Biochemist: An aspartate sits near the end of a helix on ClpS, the adapter protein of the ATP-dependent Clp protease, placing a negative charge beside a hydrophobic patch. How does this nanobody meet that surface?

The target is: MTDSNVALKPKTVTKPKPEKPRLYKVLLLNDDYTPREFVTLVLKAVFRMSEETGRRVMMTAHKFGTAVVVVCTRDIAETKAKEAIDLAKDAGFPLMFTTEPEE

The starting binder is: QVQLVESGGALVQPGGSLRLSCAASGFTIGFYNMRWYRQAPGKEREWVAYIQRFPISTSYEDSVKGRFTISRDDARNTVYLQMNSLKPEDTAVYYCAKLRRRNGEDEVDSWGQGTQVTVSS

The predicted pose of the binder on its target:
């Protein structure tokens, strides 16, 4: 975390503070080949969305090119993104999810 | 772990009906194409019925068309094969299969252990 004050001179030995986990976004990318119902099913199954929320997120990606699916720790984001990508691959679709830091 | 467990096989007289079930665990069937196969004694395992999810469609081997119906219940994570007007030549072990697409084609990813159907007077 950033205090730019590198001039501080501690007079005692202190333990490093535990770092908060850096959060990551999982992004759904739009494509022209994956059926909308399949996208919604992935959002429900992998990301635990309701039908209504899944359709809204899918339509956001359709309209704007991408949609934020979830914000979580890096390990969870990468695991969930890979799970979703693998489902699409096995179904024969190019559906893509990416992860990036939330900054 | 992926598992497929078939049930419903029985001894039945010609002209009878059976409904086979294939209960899936370790994966969600709603994402996958699924197929029933059968294997008669001394013969190779042959496809019988196919259900596609995206797009929705079904297809059947010629000898069972009009008699067999494949269906799925996503809420129960189960695939069914309704078999009507059964004939002695339908005698076989019936297998459920989970498919995945590779290089534009379906391939079997996982097999069930099978259920015996015997059609005999």
């Amino acid at each position: 975390m950033t205090d730019s004050n590198v001039a501080l001179k501690p007079k005692t030995v202190t333990k490093p503070k535990p770092e908060k986990p850096r959060l990551y976004k999982v992004l759904l990318l739009n494509d022209d080949y994956t059926p909308r119902e399949f996208v919604t099913l992935v959002l429900k199954a992998v990301f635990r969305m309701s039908e209504e929320t899944g359709r809204r997120v899918m339509m956001t990606a359709h309209k704007f090119g991408t949609a934020v699916v979830v914000v979580c720790t890096r390990d969870i984001a990468e695991t969930k993104a890979k799970e979703a990508i693998d489902l699409a691959k096995d179904a024969g679709f190019p559906l893509m999810f990416t992860t990036e830091p939330e900054e | 772990q992926v598992q497929l467990v078939e049930s419903g096989g029985a001894l039945v007289q010609p002209g009878g009906s059976l409904r086979l079930s294939c209960a899936a665990s370790g994966f969600t069937i709603g994402f996958y194409n699924m197929r029933w196969y059968r294997q008669a004694p001394g013969k190779e395992r042959e496809w019988v019925a196919y259900i596609q999810r995206f797009p929705i469609s079904t297809s059947y081997e010629d000898s069972v068309k009009g008699r067999f119906t494949i269906s799925r219940d996503d809420a129960r994570n189960t695939v069914y094969l309704q078999m009507n007007s059964l004939k002695p030549e339908d005698t076989a072990v019936y297998y459920c299969a989970k498919l995945r697409r590779r290089n534009g084609e379906d391939e079997v990813d996982s097999w069930g252990q099978g259920t015996q159907v015997t059609v005999s007077s």

Structural biologist: All the structures and binding effects here are computed, not measured, and numbering runs sequentially along each chain rather than by an antibody scheme. The aspartate is the target's Asp90, contacted by the binder's Tyr32 in CDR1 and Arg100 and Arg101 in CDR3. Binder Phe31, in CDR1, lies on the hydrophobic patch, while Arg53 and Phe54 of CDR2 sit by target Glu37.

Biochemist: Relative to the start, is the Arg101 to Ile mutant a tighter or a looser binder?

Structural biologist: Tighter, by prediction, so it becomes the best design so far. Like arginine, isoleucine makes a backbone-to-backbone hydrogen bond with target Asp90 and rests against Ala91 and Gly92. It also packs against Asp90, and binder Arg102 gains a salt bridge to that aspartate. Either addition could explain the improvement.

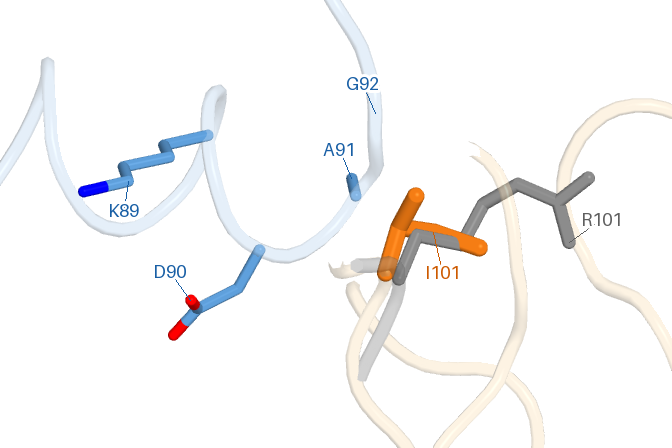
Arg101 to Ile, with the old side chain in gray, the new one in orange, and target Lys89, Asp90, Ala91 and Gly92 in blue. Only one of the repeated predictions is pictured each time, with dashes for its possible hydrogen bonds; some don't hold up in repeat predictions, and the text doesn't count them.

Biochemist: Should the Phe31 to Tyr mutant bind worse than the best design so far?

Structural biologist: Yes, it is predicted to bind far worse. Phenylalanine nestles among the target's Phe38, Leu41, Val42, Ala45 and Leu87, all nonpolar helix residues. The tyrosine mutant cannot be placed reliably, so its contacts are unknown. Plausibly the patch offers neither room nor a hydrogen-bond partner for the added hydroxyl.

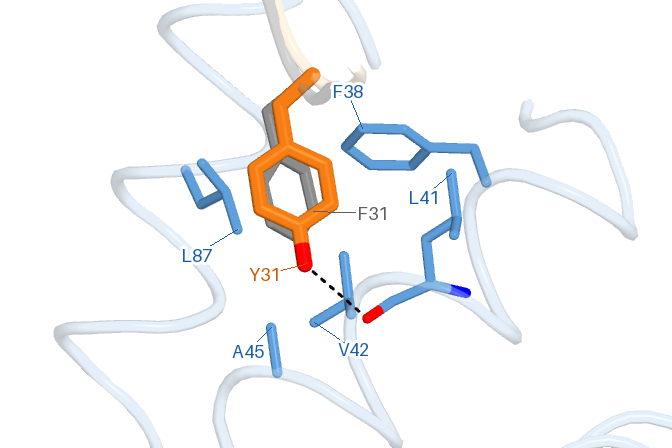
Phe31 to Tyr, with target Phe38, Leu41, Val42, Ala45 and Leu87.

Biochemist: Does Phe31 to Met raise, lower or preserve binding?

Structural biologist: It lowers predicted binding. Methionine reaches most of the same patch but misses target Ala45, and binder Tyr32 loses touch with target Leu87. A flexible chain, though suitably greasy, probably fills this space less completely than a flat ring.

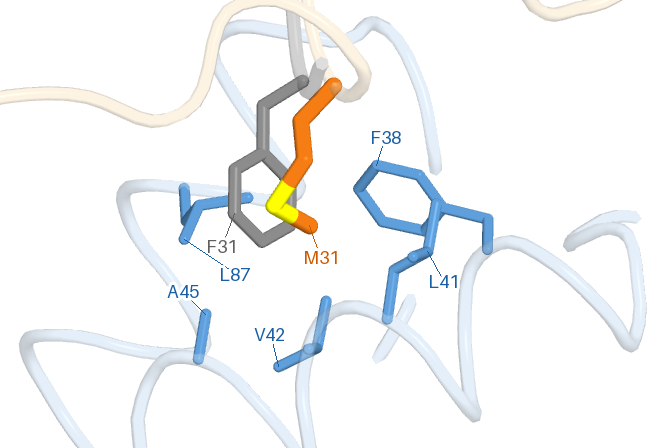
Phe31 to Met, with target Phe38, Leu41, Val42, Ala45 and Leu87.

Biochemist: After Ile101 to Phe, how well does the nanobody bind?

Structural biologist: Less well than before, the predictions suggest, so isoleucine stays. The backbone hydrogen bond to target Asp90 survives, as do the contacts with Ala91 and Gly92, but the packing against Asp90 goes. A compact, branched side chain may fit better where the target's helix gives way to a loop.

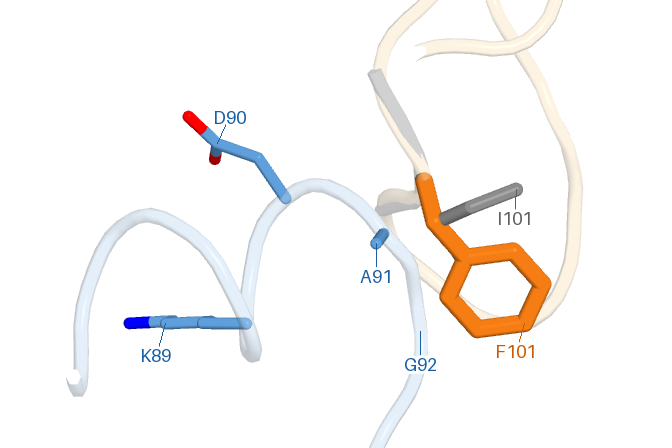
Ile101 to Phe, with target Lys89, Asp90, Ala91 and Gly92.

Biochemist: Is the Gly30 to Ala mutant tighter or looser than the best design so far?

Structural biologist: It is modelled as tighter, and the swap is carried forward with Ile101. This CDR1 glycine only grazes target Leu41, whereas alanine packs against it. The added methyl group probably covers a little more nonpolar surface, and it may also steady the loop.

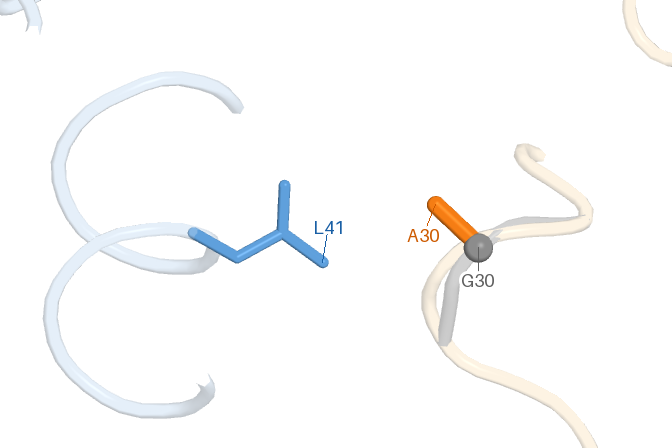
Gly30 to Ala, with target Leu41.

Biochemist: Should we expect worse binding from Asn103 to Asp?

Structural biologist: No, predicted binding is about the same, and the swap is not kept. Neither residue holds a lasting contact with the target from this CDR3 position, so the new charge has no evident partner. Binder Tyr32 stops packing against target Asp90, with no apparent cost.

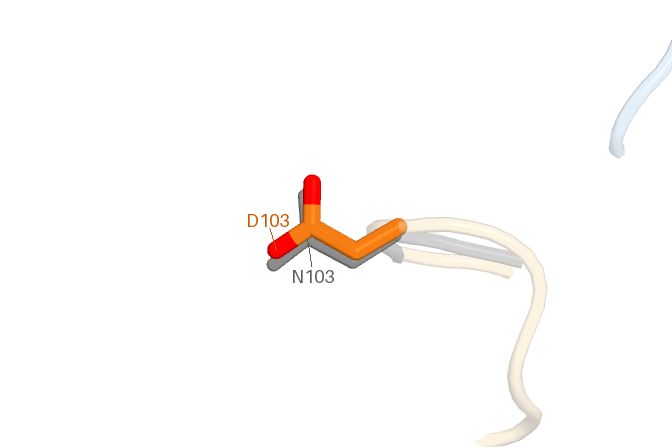
Asn103 to Asp, with no target residue near enough to draw.

Biochemist: Is binding raised, lowered or preserved by Phe31 to Leu?

Structural biologist: Greatly lowered, in the prediction. Leucine still meets target Phe38, Leu41 and Leu87 but loses Val42 and Ala45, and binder Tyr32 no longer packs against target Asp90. Being hydrophobic seems insufficient without the reach of the ring.

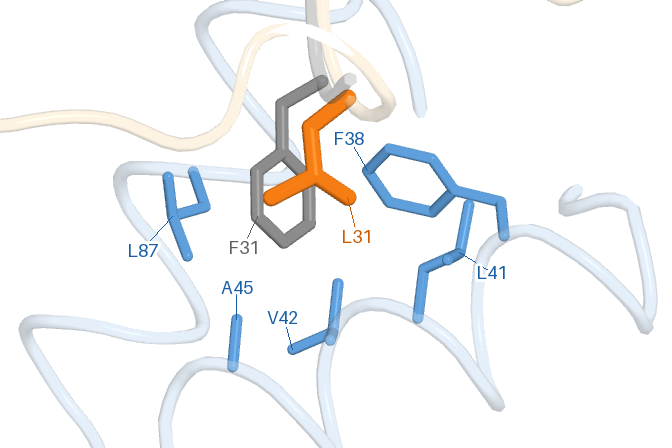
Phe31 to Leu, with target Phe38, Leu41, Val42, Ala45 and Leu87.

Biochemist: How well does it bind after Thr28 to Leu?

Structural biologist: It is expected to bind better, so Leu28 joins Ala30 and Ile101 in the best design so far. Threonine at this CDR1 position makes no consistent target contact, and leucine just brushes target Ala45. It may shelter the rim of the hydrophobic patch, but so light a touch doesn't fully explain the gain.

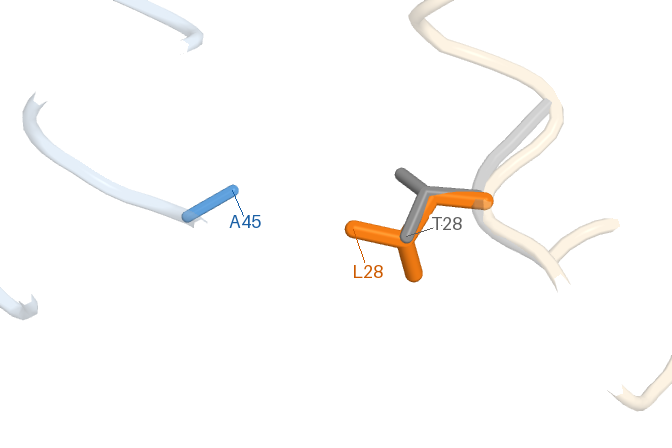
Thr28 to Leu, with target Ala45.

Biochemist: With Leu28 now in the binder, is the Phe31 to Leu mutant tighter or looser?

Structural biologist: Far looser again, as computed. Target Val42 and Ala45 once more lose their contact with binder position 31. Binder Phe54 picks up target Pro35, but neither that nor Leu28 appears to make up for the missing ring.

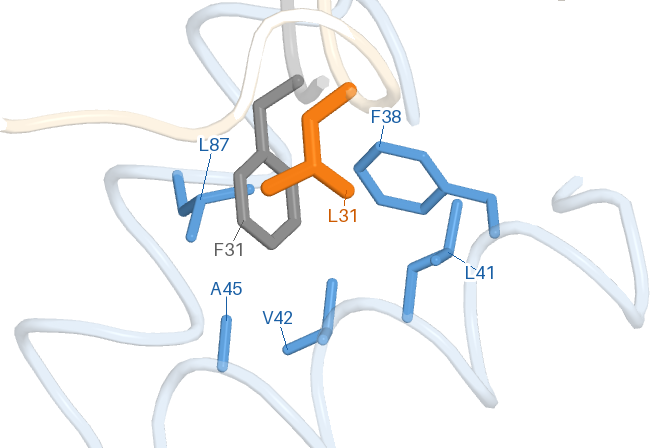
Phe31 to Leu in the Leu28 binder, with target Phe38, Leu41, Val42, Ala45 and Leu87.

Biochemist: Should Phe31 to Ile bind worse than the best design so far?

Structural biologist: Yes, far worse by prediction. Isoleucine behaves like leucine, keeping target Phe38, Leu41 and Leu87 while giving up Val42 and Ala45, and binder Phe54 again gains target Pro35. Methionine retains Val42 and suffers less, which suggests that spanning the patch matters.

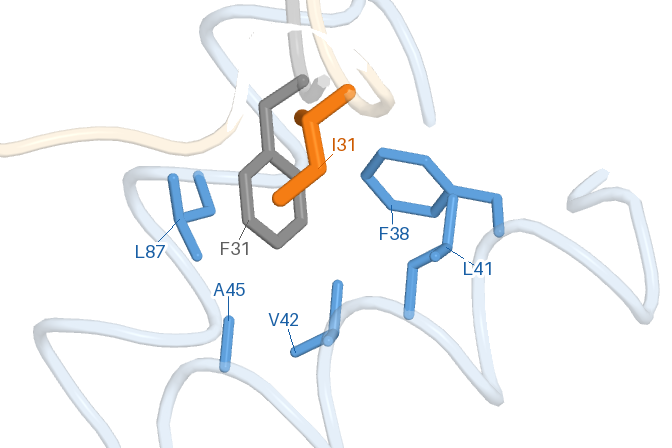
Phe31 to Ile, with target Phe38, Leu41, Val42, Ala45 and Leu87.

Biochemist: Does Ile101 to Val raise, lower or preserve binding?

Structural biologist: It preserves predicted binding, and Ile101 remains. Valine keeps the backbone hydrogen bond to target Asp90 and the packing against Asp90, Ala91 and Gly92, while binder Phe54 adds target Pro35. Both side chains branch close to the backbone, so that shape may count for more than isoleucine's extra carbon.

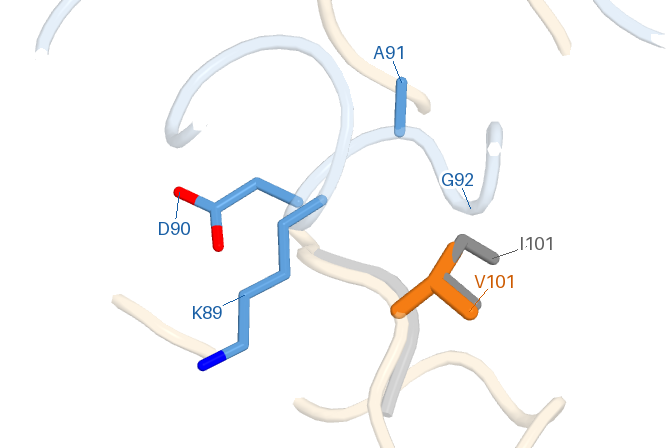
Ile101 to Val, with target Lys89, Asp90, Ala91 and Gly92.

Biochemist: After Phe54 to Glu, how well does the nanobody bind?

Structural biologist: Less well, according to the modelling. The ring lies against target Glu37, Phe38, Leu41 and Phe93, whereas glutamate finds no stable contact. Binder Arg53 also trades its salt bridge with target Glu37 for packing against Phe93. Lost nonpolar contact is a likely cause, perhaps with repulsion between the glutamates.

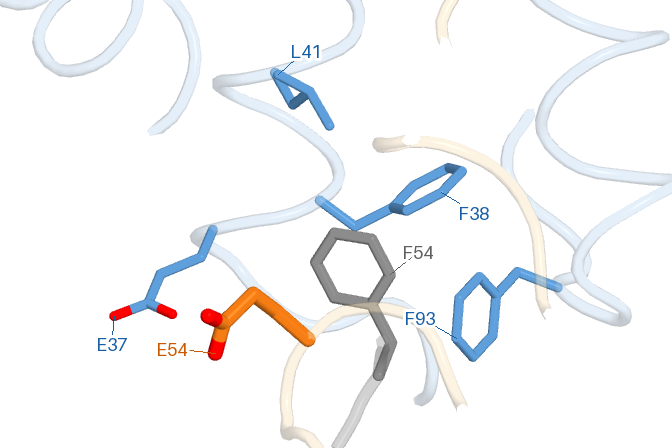
Phe54 to Glu, with target Glu37, Phe38, Leu41 and Phe93.

Biochemist: Is the Arg53 to Ala mutant a tighter or a looser binder?

Structural biologist: Neither; its computed affinity roughly matches the best design so far, which keeps arginine. The salt bridge to target Glu37 disappears, and alanine makes no regular contact in its place. Such bridges often contribute little overall, because water also solvates the separated charges well, and that may apply here.

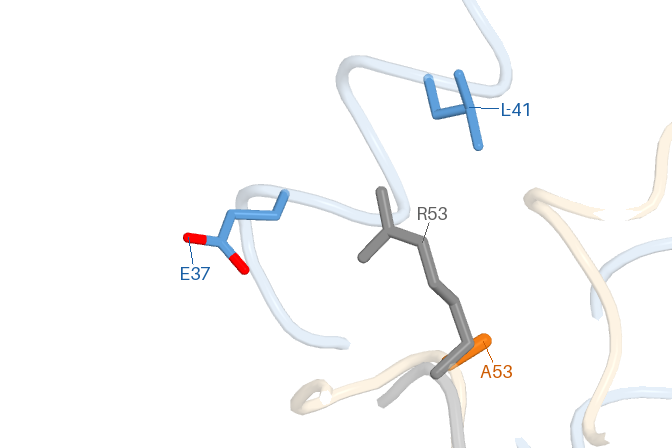
Arg53 to Ala, with target Glu37 and Leu41.

Biochemist: Should the Tyr32 to Val mutant bind worse?

Structural biologist: Yes, it is predicted to. In the best design so far, tyrosine leans on target Leu87 and Asp90 and hydrogen-bonds to the aspartate. Valine keeps none of this. A ring with a polar tip seems well suited to the boundary between greasy and charged surface, and valine is probably too short to get there.

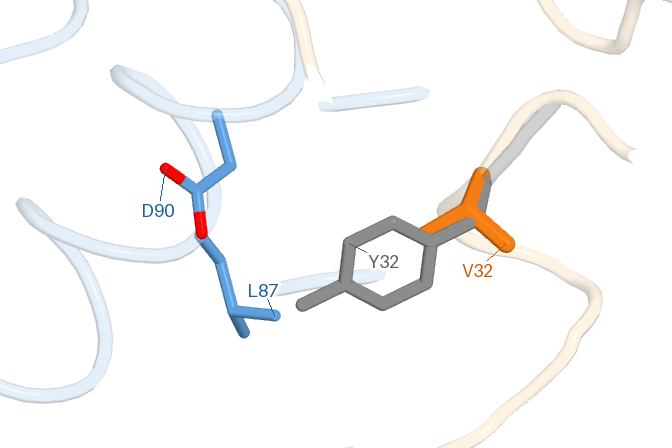
Tyr32 to Val, with target Leu87 and Asp90.

Biochemist: Does Arg53 to Asn raise binding, lower it or preserve it?

Structural biologist: It preserves modelled binding, and the swap is not carried forward. Asparagine loses the bridge to target Glu37 and forms no persistent contact of its own, while binder Phe54 gains target Pro35. Together with the alanine mutant, this suggests the bridge is dispensable.

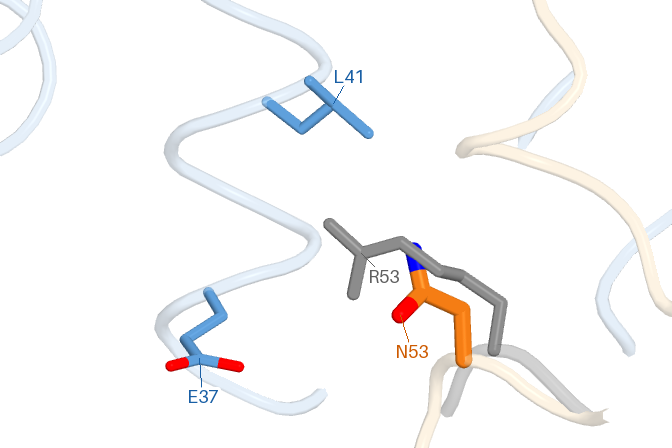
Arg53 to Asn, with target Glu37 and Leu41.

Biochemist: How well does it bind after Phe54 to Ile?

Structural biologist: Much less well, by prediction. Isoleucine keeps target Glu37 and Phe38 and adds Pro35, but loses Leu41 and Phe93, which the broader ring seems better shaped to reach. The contacts don't explain why it fares worse than glutamate.

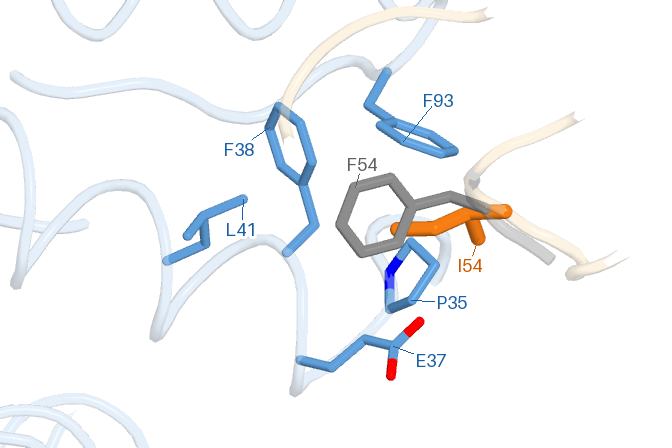
Phe54 to Ile, with target Pro35, Glu37, Phe38, Leu41 and Phe93.

Biochemist: Which design comes out best overall?

Structural biologist: The one combining Thr28 to Leu, Gly30 to Ala and Arg101 to Ile. It is predicted to bind far better than the start, and its interface is modelled with confidence.

Its sequence is: QVQLVESGGALVQPGGSLRLSCAASGFLIAFYNMRWYRQAPGKEREWVAYIQRFPISTSYEDSVKGRFTISRDDARNTVYLQMNSLKPEDTAVYYCAKLRIRNGEDEVDSWGQGTQVTVSS

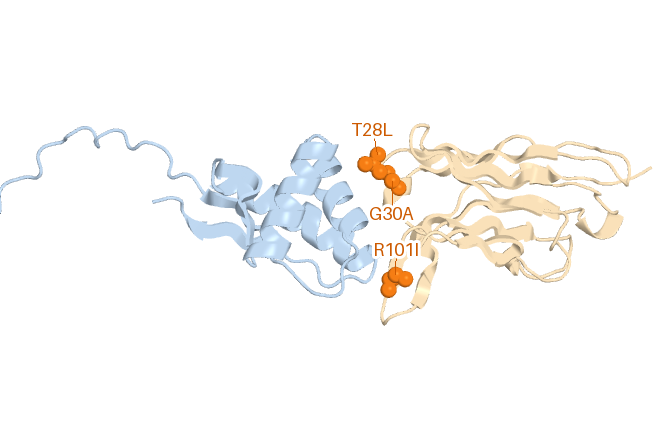
The whole final complex, with the target in pale blue, the binder in pale orange, and the side chains of binder Leu28, Ala30 and Ile101 as orange spheres.

Biochemist: What does this target want from a binder, then?

Structural biologist: The predictions favor aromatic rings against its helices. Binder Phe31 spans the hydrophobic patch out to target Val42 and Ala45, binder Phe54 covers target Phe38, Leu41 and Phe93, and binder Tyr32 links target Leu87 and Asp90. CDR3 holds that aspartate too, through packing from Arg100, a salt bridge from Arg102 and a backbone hydrogen bond from position 101, where isoleucine or valine is preferred. Alanine at binder position 30 and leucine at 28 are favored beside the patch, while 53 and 103 tolerate the swaps tried.

They argue against an aliphatic side chain or an added hydroxyl at 31, glutamate or isoleucine at 54, shortening 32 to valine, and a side chain as large as arginine or phenylalanine at 101.